The starting design here was a nanobody set against a winged helix-turn-helix transcriptional regulator from Candidatus Thermoplasmatota, or possibly one domain of it. Proteins of this family typically bind DNA.

Target sequence: MRISARSKVGRILKAIQDNYPISVSELSKLLGMGERELKSILNELEKRGIIGLDVLPDKAYPRILVPLSFYEASEEQRRFVKRRKRKKVRELPGYL

Starting nanobody sequence: QVQLQESGGGLVQPGGSLTLSCAASGYTNRIYFMGWFRQAPGKENEGVAAIFFKNDNKTYADSVKGRFTISRDNAKDTVYLRMNSLKPEDTAIYYCASRVRISGRGIPKMYWGQGTQVTVSS

Predicted complex (target, then binder):
């Protein structure tokens, strides 16, 4: 699975991968995300088969089920957005 | 094939002690955790204690904290549950459970033992 490290889901999955075993409550604290919101996202990821949740005696513990590949916004993506913006201005400055 | 074998159950008086053991055998790539779950008649299965193999972190149900201790034999895939100050409400079938990956590319699966009866009665 390829995912942006900057996305909300990407930050969650990277934190699980890097810190396992980590509970949902510890993950909530680490990410600065409310537990209710985090649980909702994790349940959706579980339904998709991306994570498993182990409900242990005190807490729930997410586990990665699929290979992950993280990407950052690339310099090419930034230059591409800037080129499109300049091209619009250059082509029709009077029509914008 | 992964197999879990529990032992150490029995009949004990209130305030007594028992030690459960669970040995994992068969082909494994990685054990994520081992622990115990219990089921009393007419009740749902509940987690009791577990130990993570990566870092030996332990987790306990609130109802058993301070009375039960989970430990691991570093030389074996064997986990122990020392149960002290036993109460009638601890009466249940205790199941060993483990999250195991058999193959480096496989999805980790949950494996369960056959269960061992613990009865706390006068």
């Amino acid at each position: 699975m390829r995912i942006s490290a900057r996305s909300k889901v990407g930050r969650i999955l990277k934190a699980i991968q890097d810190n396992y075993p980590i509970s949902v409550s510890e993950l909530s604290k680490l990410l600065g995300m409310g537990e209710r919101e985090l649980k909702s996202i994790l349940n959706e990821l579980e339904k998709r088969g991306i994570i498993g949740l182990d409900v242990l005696p005190d807490k729930a513990y997410p586990r990665i089920l699929v290979p992950l590949s993280f990407y950052e916004a690339s310099e090419e993506q930034r230059r591409f957005v800037k080129r499109r913006k300049r091209k619009k201005v250059r082509e029709l400055p009077g029509y914008l | 094939q992964v197999q879990l074998q529990e032992s150490g159950g029995g009949l004990v008086q209130p305030g007594g002690s028992l030690t459960l053991s669970c040995a994992a055998s068969g082909y494994t790539n990685r054990i994520y955790f081992m622990g115990w779950f219990r089921q009393a008649p007419g009740k749902e299965n509940e987690g009791v204690a577990a130990i993570f193999f990566k870092n030996d972190n332990k987790t306990y149900a609130d109802s058993v904290k301070g009375r039960f201790t989970i430990s691991r034999d570093n030389a074996k895939d064997t986990v122990y549950l020392r149960m002290n100050s036993l109460k009638p409400e601890d009466t249940a079938i205790y199941y060993c459970a483990s999250r195991v990956r058999i193959s480096g590319r496989g999805i980790p699966k949950m494996y369960w033992g056959q269960g061992t009866q613990v009865t706390v009665s006068s």

Numbering simply runs along each chain as shown, so it won't match the usual antibody schemes. Every structure and every binding effect below was computed; nothing was measured at the bench.

In the starting model, the nanobody sat on a target patch made of strand residues Asp54 to Leu56 and Tyr61 to Ile64 plus nearby loops. Binder Phe52 lay against target Tyr20, Pro21, Leu56 and Tyr61. Binder Phe33 rested on target Asp54 and Leu56, with binder Ala50 also on Leu56. Binder Tyr32 covered target Tyr20 and Arg63, and binder Arg99 formed a salt bridge with target Asp54 despite sitting close to the like-charged Arg63. Each mutation was tried on the working design, meaning the best one so far.

The first design carried p.Phe53Tyr, in CDR2. Binding was evaluated for it in the model, and it was predicted to hurt binding, so the starting design stayed in place. Neither side chain at 53 had a steady target contact, but the pose shifted: binder Tyr32 came off target Arg63, and binder Lys54 lost its hydrogen bond to the backbone of target Tyr20. Why a distant hydroxyl would do this isn't clear from the contacts.

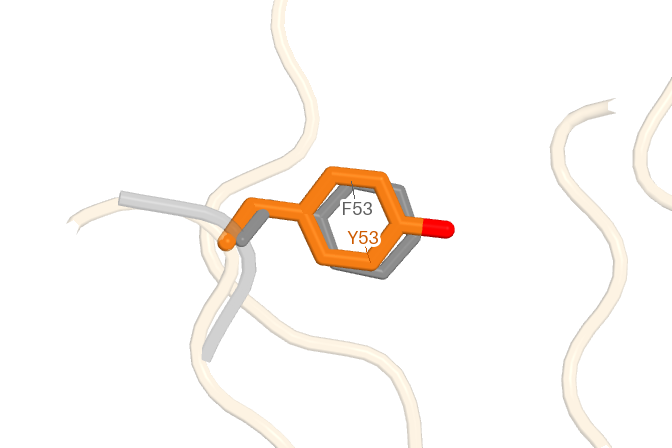
Close-up of p.Phe53Tyr, old side chain gray and new one orange (target residues are blue in these views), with the old binder laid onto the new pose and no target residue close enough to be drawn. Dashes in these pictures mark polar contacts in a single prediction; a bond that most other predictions lack is treated as absent in the text.

Next came p.Ala50Leu + p.Arg99Lys + p.Pro108Asp, which, compared with the working design, was predicted to enhance affinity for the target, and it became the new working design. Leu50 stayed on target Leu56, and Lys99 kept the salt bridge to target Asp54. Asp108 formed a new salt bridge with target Arg63, where proline had made only slight contact. That opposite charge probably helped, though the three mutations weren't separated.

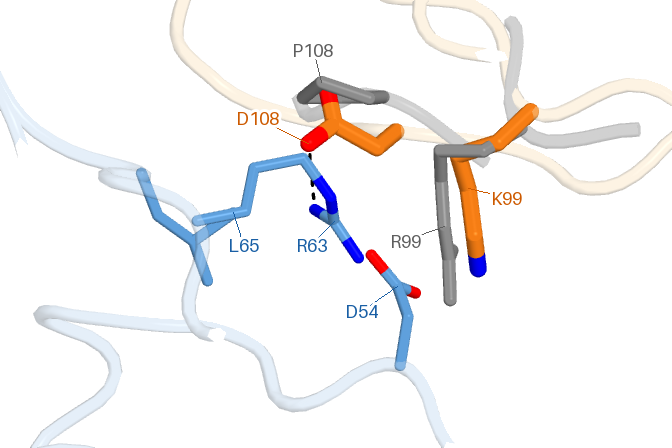
Close-up of p.Arg99Lys and p.Pro108Asp with target Asp54, Arg63 and Leu65.

p.Phe33Trp in the binder, on CDR1: predicted to be likely a better binder than the working design, and carried forward. Phe33 had only packed against target Asp54; Trp33 kept that packing and added a hydrogen bond to the same residue. Tryptophan is aromatic like phenylalanine but can also hydrogen bond, which likely explains the gain.

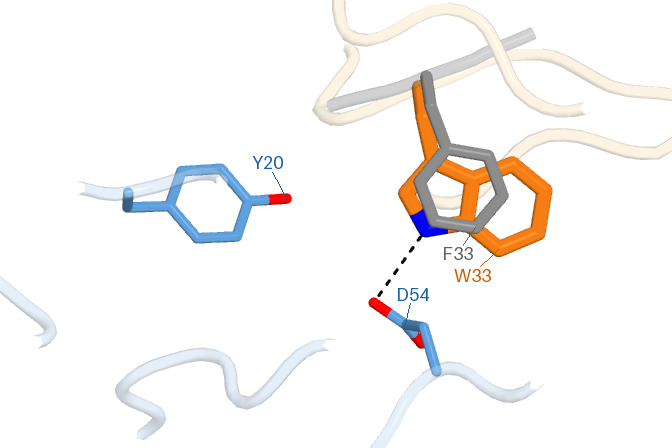
Close-up of p.Phe33Trp with target Tyr20 and Asp54.

Taken alone, the p.Arg105Gly variant in CDR3 was predicted to bind the target less tightly than the working design, so it was dropped. Arg105 had no steady target contact, and Gly105 only grazed target Leu65. The contacts don't account for the loss.

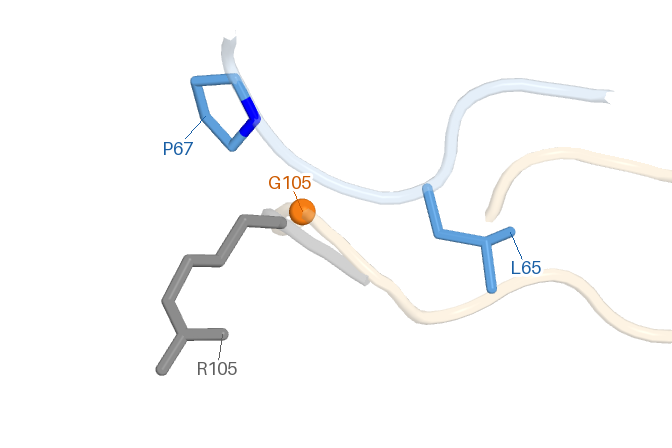
Close-up of p.Arg105Gly with target Leu65 and Pro67.

Comment attached to p.Trp33Phe + p.Phe52Leu + p.Asp108Asn: predicted to hurt binding badly, and the working design stood. The model found no placement it could trust, so there were no new contacts to read. At stake were Trp33's hydrogen bond to target Asp54, Phe52's packing on target Tyr20, Pro21 and Tyr61, and Asp108's salt bridge to target Arg63. Asparagine carries no charge to replace that last one, but the blame can't be divided.

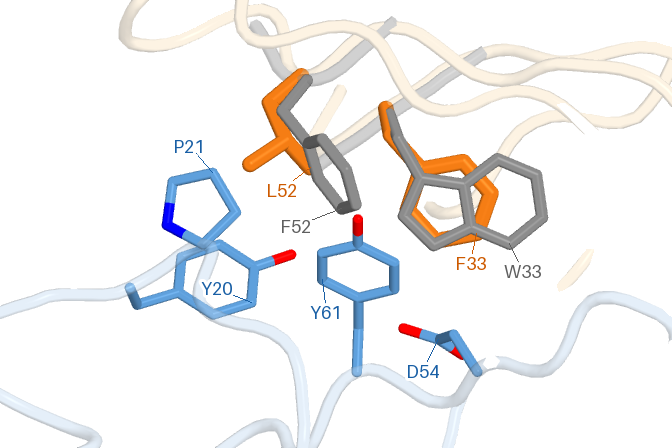
Close-up of p.Phe52Leu and p.Trp33Phe, the variant laid onto the earlier design's pose, with target Tyr20, Pro21, Asp54 and Tyr61.

Binding was then evaluated for p.Tyr32Thr + p.Asn55Thr + p.Arg101His, which was predicted to hurt binding by a wide margin and wasn't kept. Again the pose was unreliable. Before the change, binder Tyr32 packed on target Tyr20 and Arg63, Asn55 on target Pro21, and Arg101 hydrogen bonded to the backbone of target Ile64. Threonine is much smaller than tyrosine, which may have cost cover at position 32.

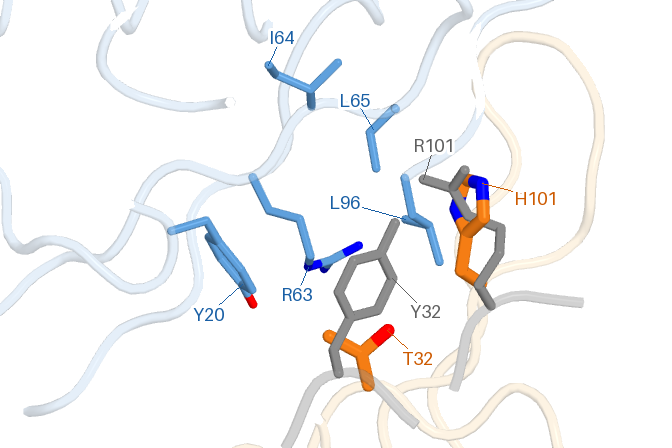
Close-up of p.Tyr32Thr and p.Arg101His with target Tyr20, Arg63, Ile64, Leu65 and Leu96.

p.Tyr32Glu + p.Trp33Asn + p.Phe52Ile, compared with the working design, was predicted to reduce affinity for the target sharply, so it was set aside. These mutations removed three aromatic side chains that had covered target Tyr20, Pro21, Asp54, Tyr61 and Arg63. No dependable pose came back, and losing so much aromatic surface at once is a plausible reason.

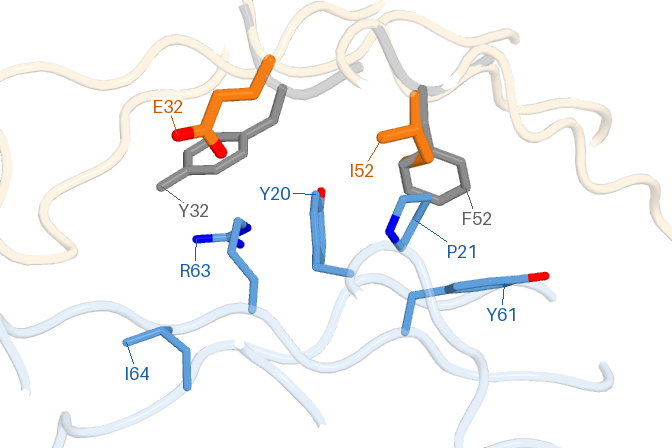
Close-up of p.Phe52Ile and p.Tyr32Glu, the variant laid onto the earlier design's pose, with target Tyr20, Pro21, Tyr61, Arg63 and Ile64.

p.Phe52Arg in the binder: predicted to be likely a much poorer binder than the working design, which was retained. This one is informative because it was a single mutation. Phe52 had packed on target Tyr20, Pro21 and Tyr61, and with arginine the model no longer settled on a pose. A charged side chain is probably a poor replacement for an aromatic one among those residues.

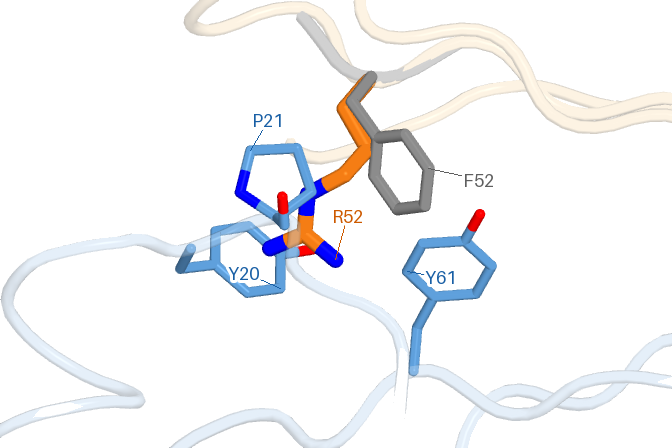
Close-up of p.Phe52Arg, the variant laid onto the earlier design's pose, with target Tyr20, Pro21 and Tyr61.

Taken together, p.Leu50Tyr + p.Phe52Trp + p.Gly106Lys was predicted to bind the target far less tightly than the working design, and it went no further. Leu50 had lightly touched target Leu56, Gly106 had skimmed target Leu65, and Phe52 had its usual packing. All three replacements were bulkier, so crowding is possible, but with no trustworthy pose it can't be confirmed.

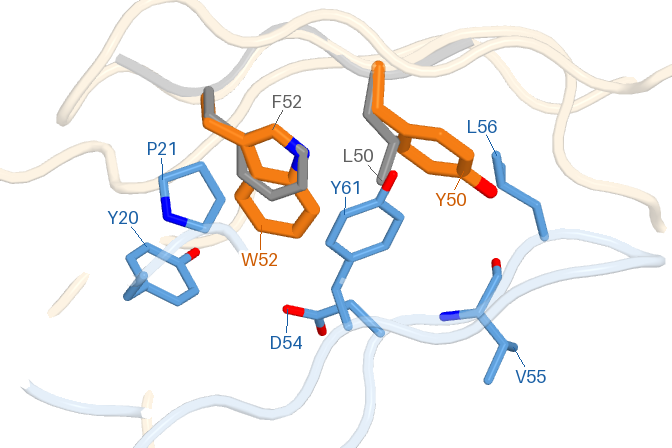
Close-up of p.Phe52Trp and p.Leu50Tyr, the variant laid onto the earlier design's pose, with target Tyr20, Pro21, Asp54, Val55, Leu56 and Tyr61.

Comment attached to p.Leu50Val + p.Asn55Ala + p.Thr59Val: predicted not to matter for binding, so the working design was unchanged. Val50 packed on target Leu56 and Pro57. Ala55 lost Asn55's contact with target Pro21, and Val59 gave up Thr59's hydrogen bond to target Tyr61 for packing on target Pro57 and Asp58. The greasy contacts gained may have offset the polar ones lost.

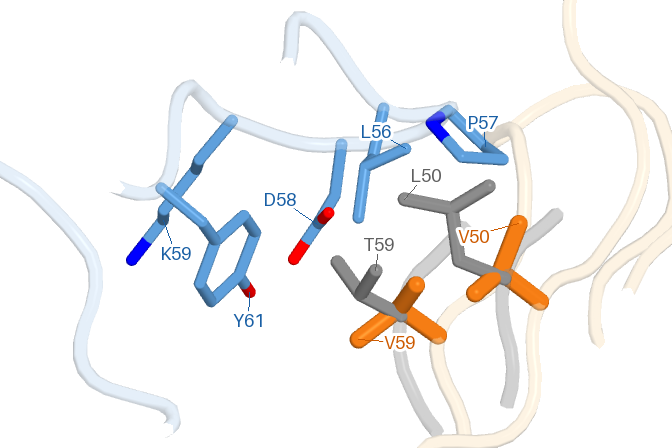
Close-up of p.Thr59Val and p.Leu50Val with target Leu56, Pro57, Asp58, Lys59 and Tyr61.

Binding was evaluated for p.Tyr32Ile + p.Thr59Arg + p.Lys99Glu + p.Gly106Ser, which was predicted to hurt binding severely; it wasn't adopted. Lys99 had made the salt bridge to target Asp54, and glutamate there would set negative against negative, a likely contributor. The other three mutations can't be cleared or blamed, since the pose was not reliable.

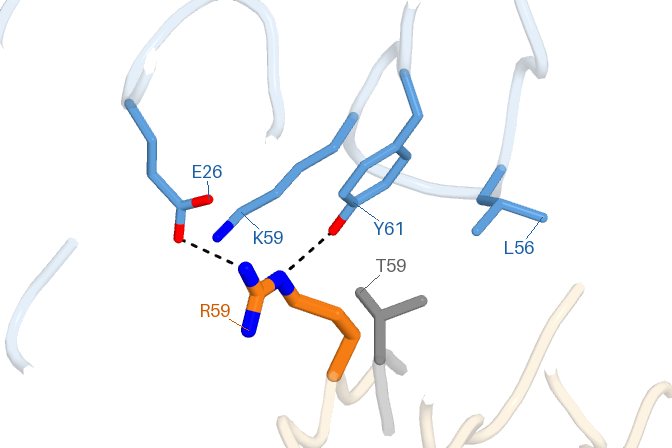
Close-up of p.Thr59Arg with target Glu26, Leu56, Lys59 and Tyr61.

p.Leu50Glu + p.Lys54Ile + p.Asn55Ser + p.Thr59Trp, compared with the working design, was predicted to reduce affinity for the target heavily, and the working design held. Lys54 had hydrogen bonded to the backbone of target Tyr20, which an isoleucine side chain cannot do. Glu50 also put a charge where leucine had faced target Leu56. Either could have contributed, but the model gave no firm pose to judge by.

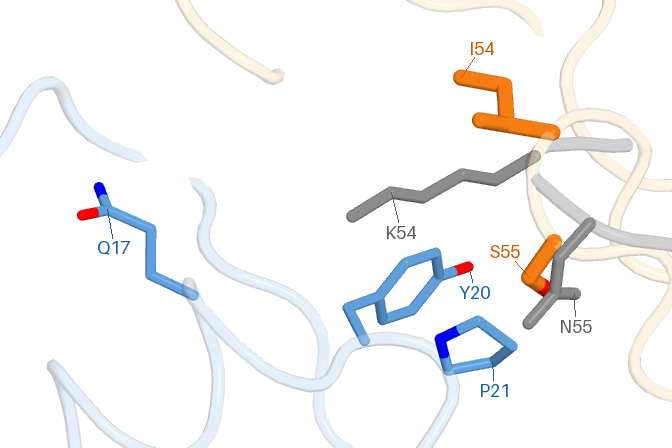
Close-up of p.Lys54Ile and p.Asn55Ser, the variant laid onto the earlier design's pose, with target Gln17, Tyr20 and Pro21.

p.Tyr32Val + p.Leu50Phe + p.Lys99Tyr + p.Asp108Glu in the binder: predicted to be likely a far poorer binder than the working design, and rejected. Tyr99 lacks the positive charge that had paired with target Asp54, which may be part of it. Glu108 kept the negative charge facing target Arg63, so charge at 108 isn't the obvious culprit. No pose was convincing enough to say more.

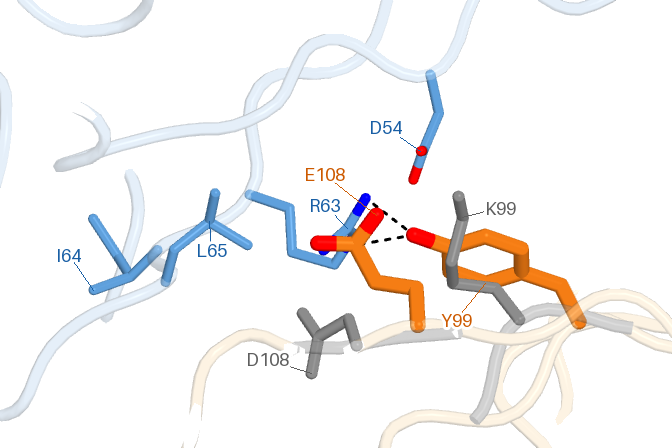
Close-up of p.Lys99Tyr and p.Asp108Glu with target Asp54, Arg63, Ile64 and Leu65.

Taken alone, the p.Phe53Tyr variant, now retried on the improved background, was predicted to bind the target as tightly as the working design, which was left as it was. Position 53 again had no steady target contact before or after. The contacts don't show why the same mutation had looked worse on the starting design.

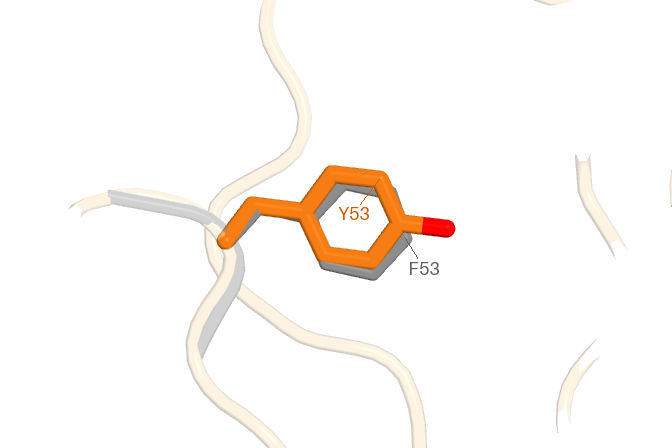
Close-up of p.Phe53Tyr on the newer background, with no target residue close enough to be drawn.

Comment attached to p.Thr59Gly + p.Arg105Gln + p.Gly106Met + p.Asp108Asn: predicted to hurt binding strongly, so it was discarded. Gly59 has no side chain to replace Thr59's packing on target Leu56 and Tyr61 or its hydrogen bond to Tyr61, and Asn108 lacks the charge that paired with target Arg63. Both losses are plausible causes, but the pose was too uncertain to weigh them.

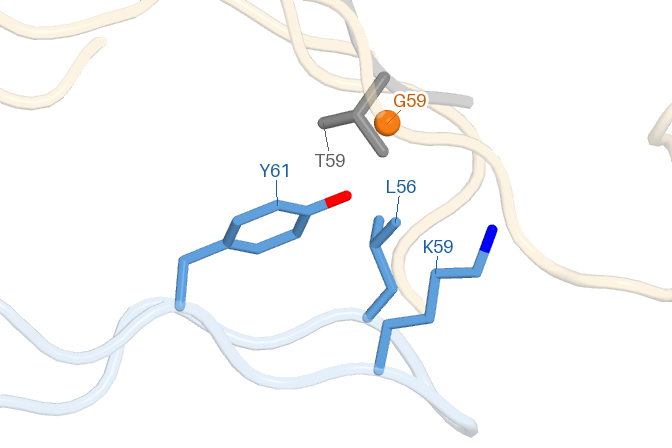
Close-up of p.Thr59Gly with target Leu56, Lys59 and Tyr61.

Binding was evaluated for p.Tyr32Leu + p.Leu50Ala + p.Lys99Arg + p.Asp108Thr, which was predicted to hurt binding greatly, and it was not carried forward. Here a pose did emerge, but shifted. Arg99 kept the salt bridge to target Asp54, while Thr108 lost the one to target Arg63 and packed on target Tyr20 instead. Binder Trp33 swapped its hydrogen bond from target Asp54 to Tyr20. Losing the charge at 108 probably mattered, though not provably on its own.

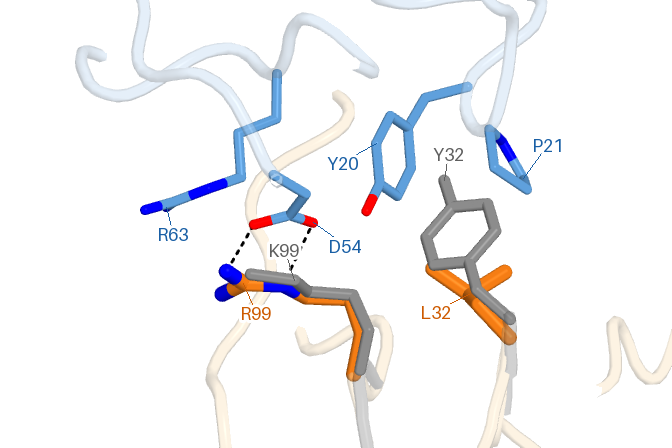
Close-up of p.Lys99Arg and p.Tyr32Leu, the old binder laid onto the new pose, with target Tyr20, Pro21, Asp54 and Arg63.

p.Asn29Gly + p.Tyr32Ile + p.Asn57His + p.Gly104Pro, compared with the working design, was predicted to enhance affinity for the target, and it became the new working design. Ile32 kept Tyr32's packing on target Tyr20 and Arg63 and added target Tyr95. His57 packed on target Pro21, which Asn57 had only brushed, and Pro104 lightly met target Leu96. Position 29 touched nothing steadily. The added nonpolar contact likely helped, but the credit belongs to the group.

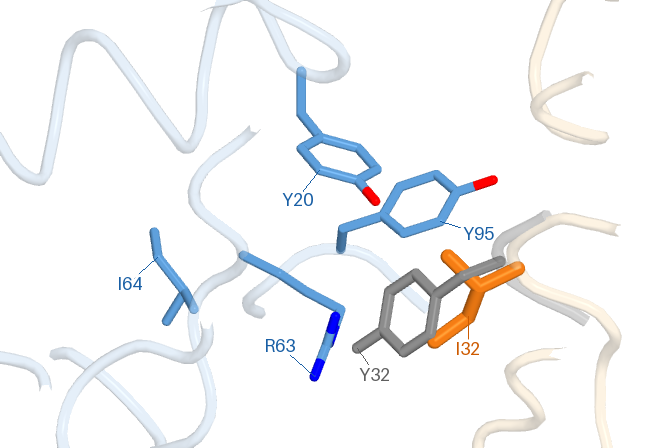
Close-up of p.Tyr32Ile with target Tyr20, Arg63, Ile64 and Tyr95.

p.Leu50Gly in the binder: predicted to be likely a poorer binder than the working design, which therefore stayed. Leu50 had packed on target Leu56, and Gly50 scarcely reached it. The pose also shifted, costing binder Trp33 its hydrogen bond to target Asp54 and binder Lys54 its bond to the backbone of target Tyr20. Glycine has no side chain to fill that spot, the likely root of the loss.

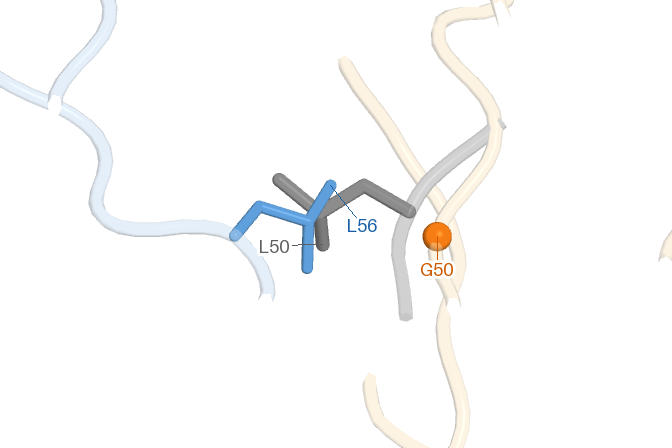
Close-up of p.Leu50Gly with target Leu56.

That left the p.Asn29Gly + p.Tyr32Ile + p.Asn57His + p.Gly104Pro design as the best overall, predicted to be far better than the start, with a confident modelled interface.

Final nanobody sequence: QVQLQESGGGLVQPGGSLTLSCAASGYTGRIIWMGWFRQAPGKENEGVALIFFKNDHKTYADSVKGRFTISRDNAKDTVYLRMNSLKPEDTAIYYCASKVRISPRGIDKMYWGQGTQVTVSS

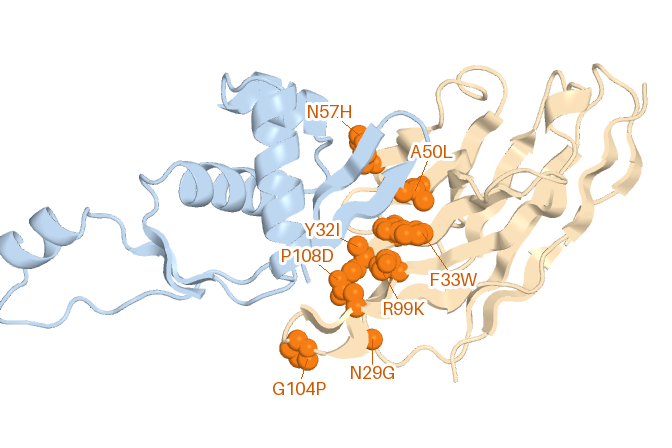
The whole final complex, target pale blue and binder pale orange, with the side chains that differ from the start as orange spheres.

So what does this target want from a binder? The predictions favor an aromatic side chain at binder 52, lying on target Tyr20, Pro21 and Tyr61. Arginine failed there by itself, while leucine, isoleucine and tryptophan failed only in company. At 33, tryptophan beat phenylalanine in a clean comparison, pairing packing with a hydrogen bond to target Asp54. At 50, the predictions favor a modest nonpolar side chain against target Leu56: glycine alone was worse, and valine was tolerated within a neutral group.

Charge matters on the other side of the patch. A positive residue at 99 suits target Asp54, and an aspartate at 108 suits target Arg63, though neither was tested alone, and keeping the charge at one of them didn't rescue a poor combination. Lys54 and Arg101, which reach the backbones of target Tyr20 and Ile64, look worth keeping, with the same caveat. Position 32 depends on context: isoleucine sat in both a winning and a losing group. Thr59 may be adjustable, since valine was tolerated in company.

What to avoid, on these predictions, is charge at 52, an emptied position 50 and, more tentatively, a negative charge at 99 or loss of the negative charge at 108. Be wary too of positions with no target contact: Arg105 looked idle, yet changing it to glycine was predicted to hurt.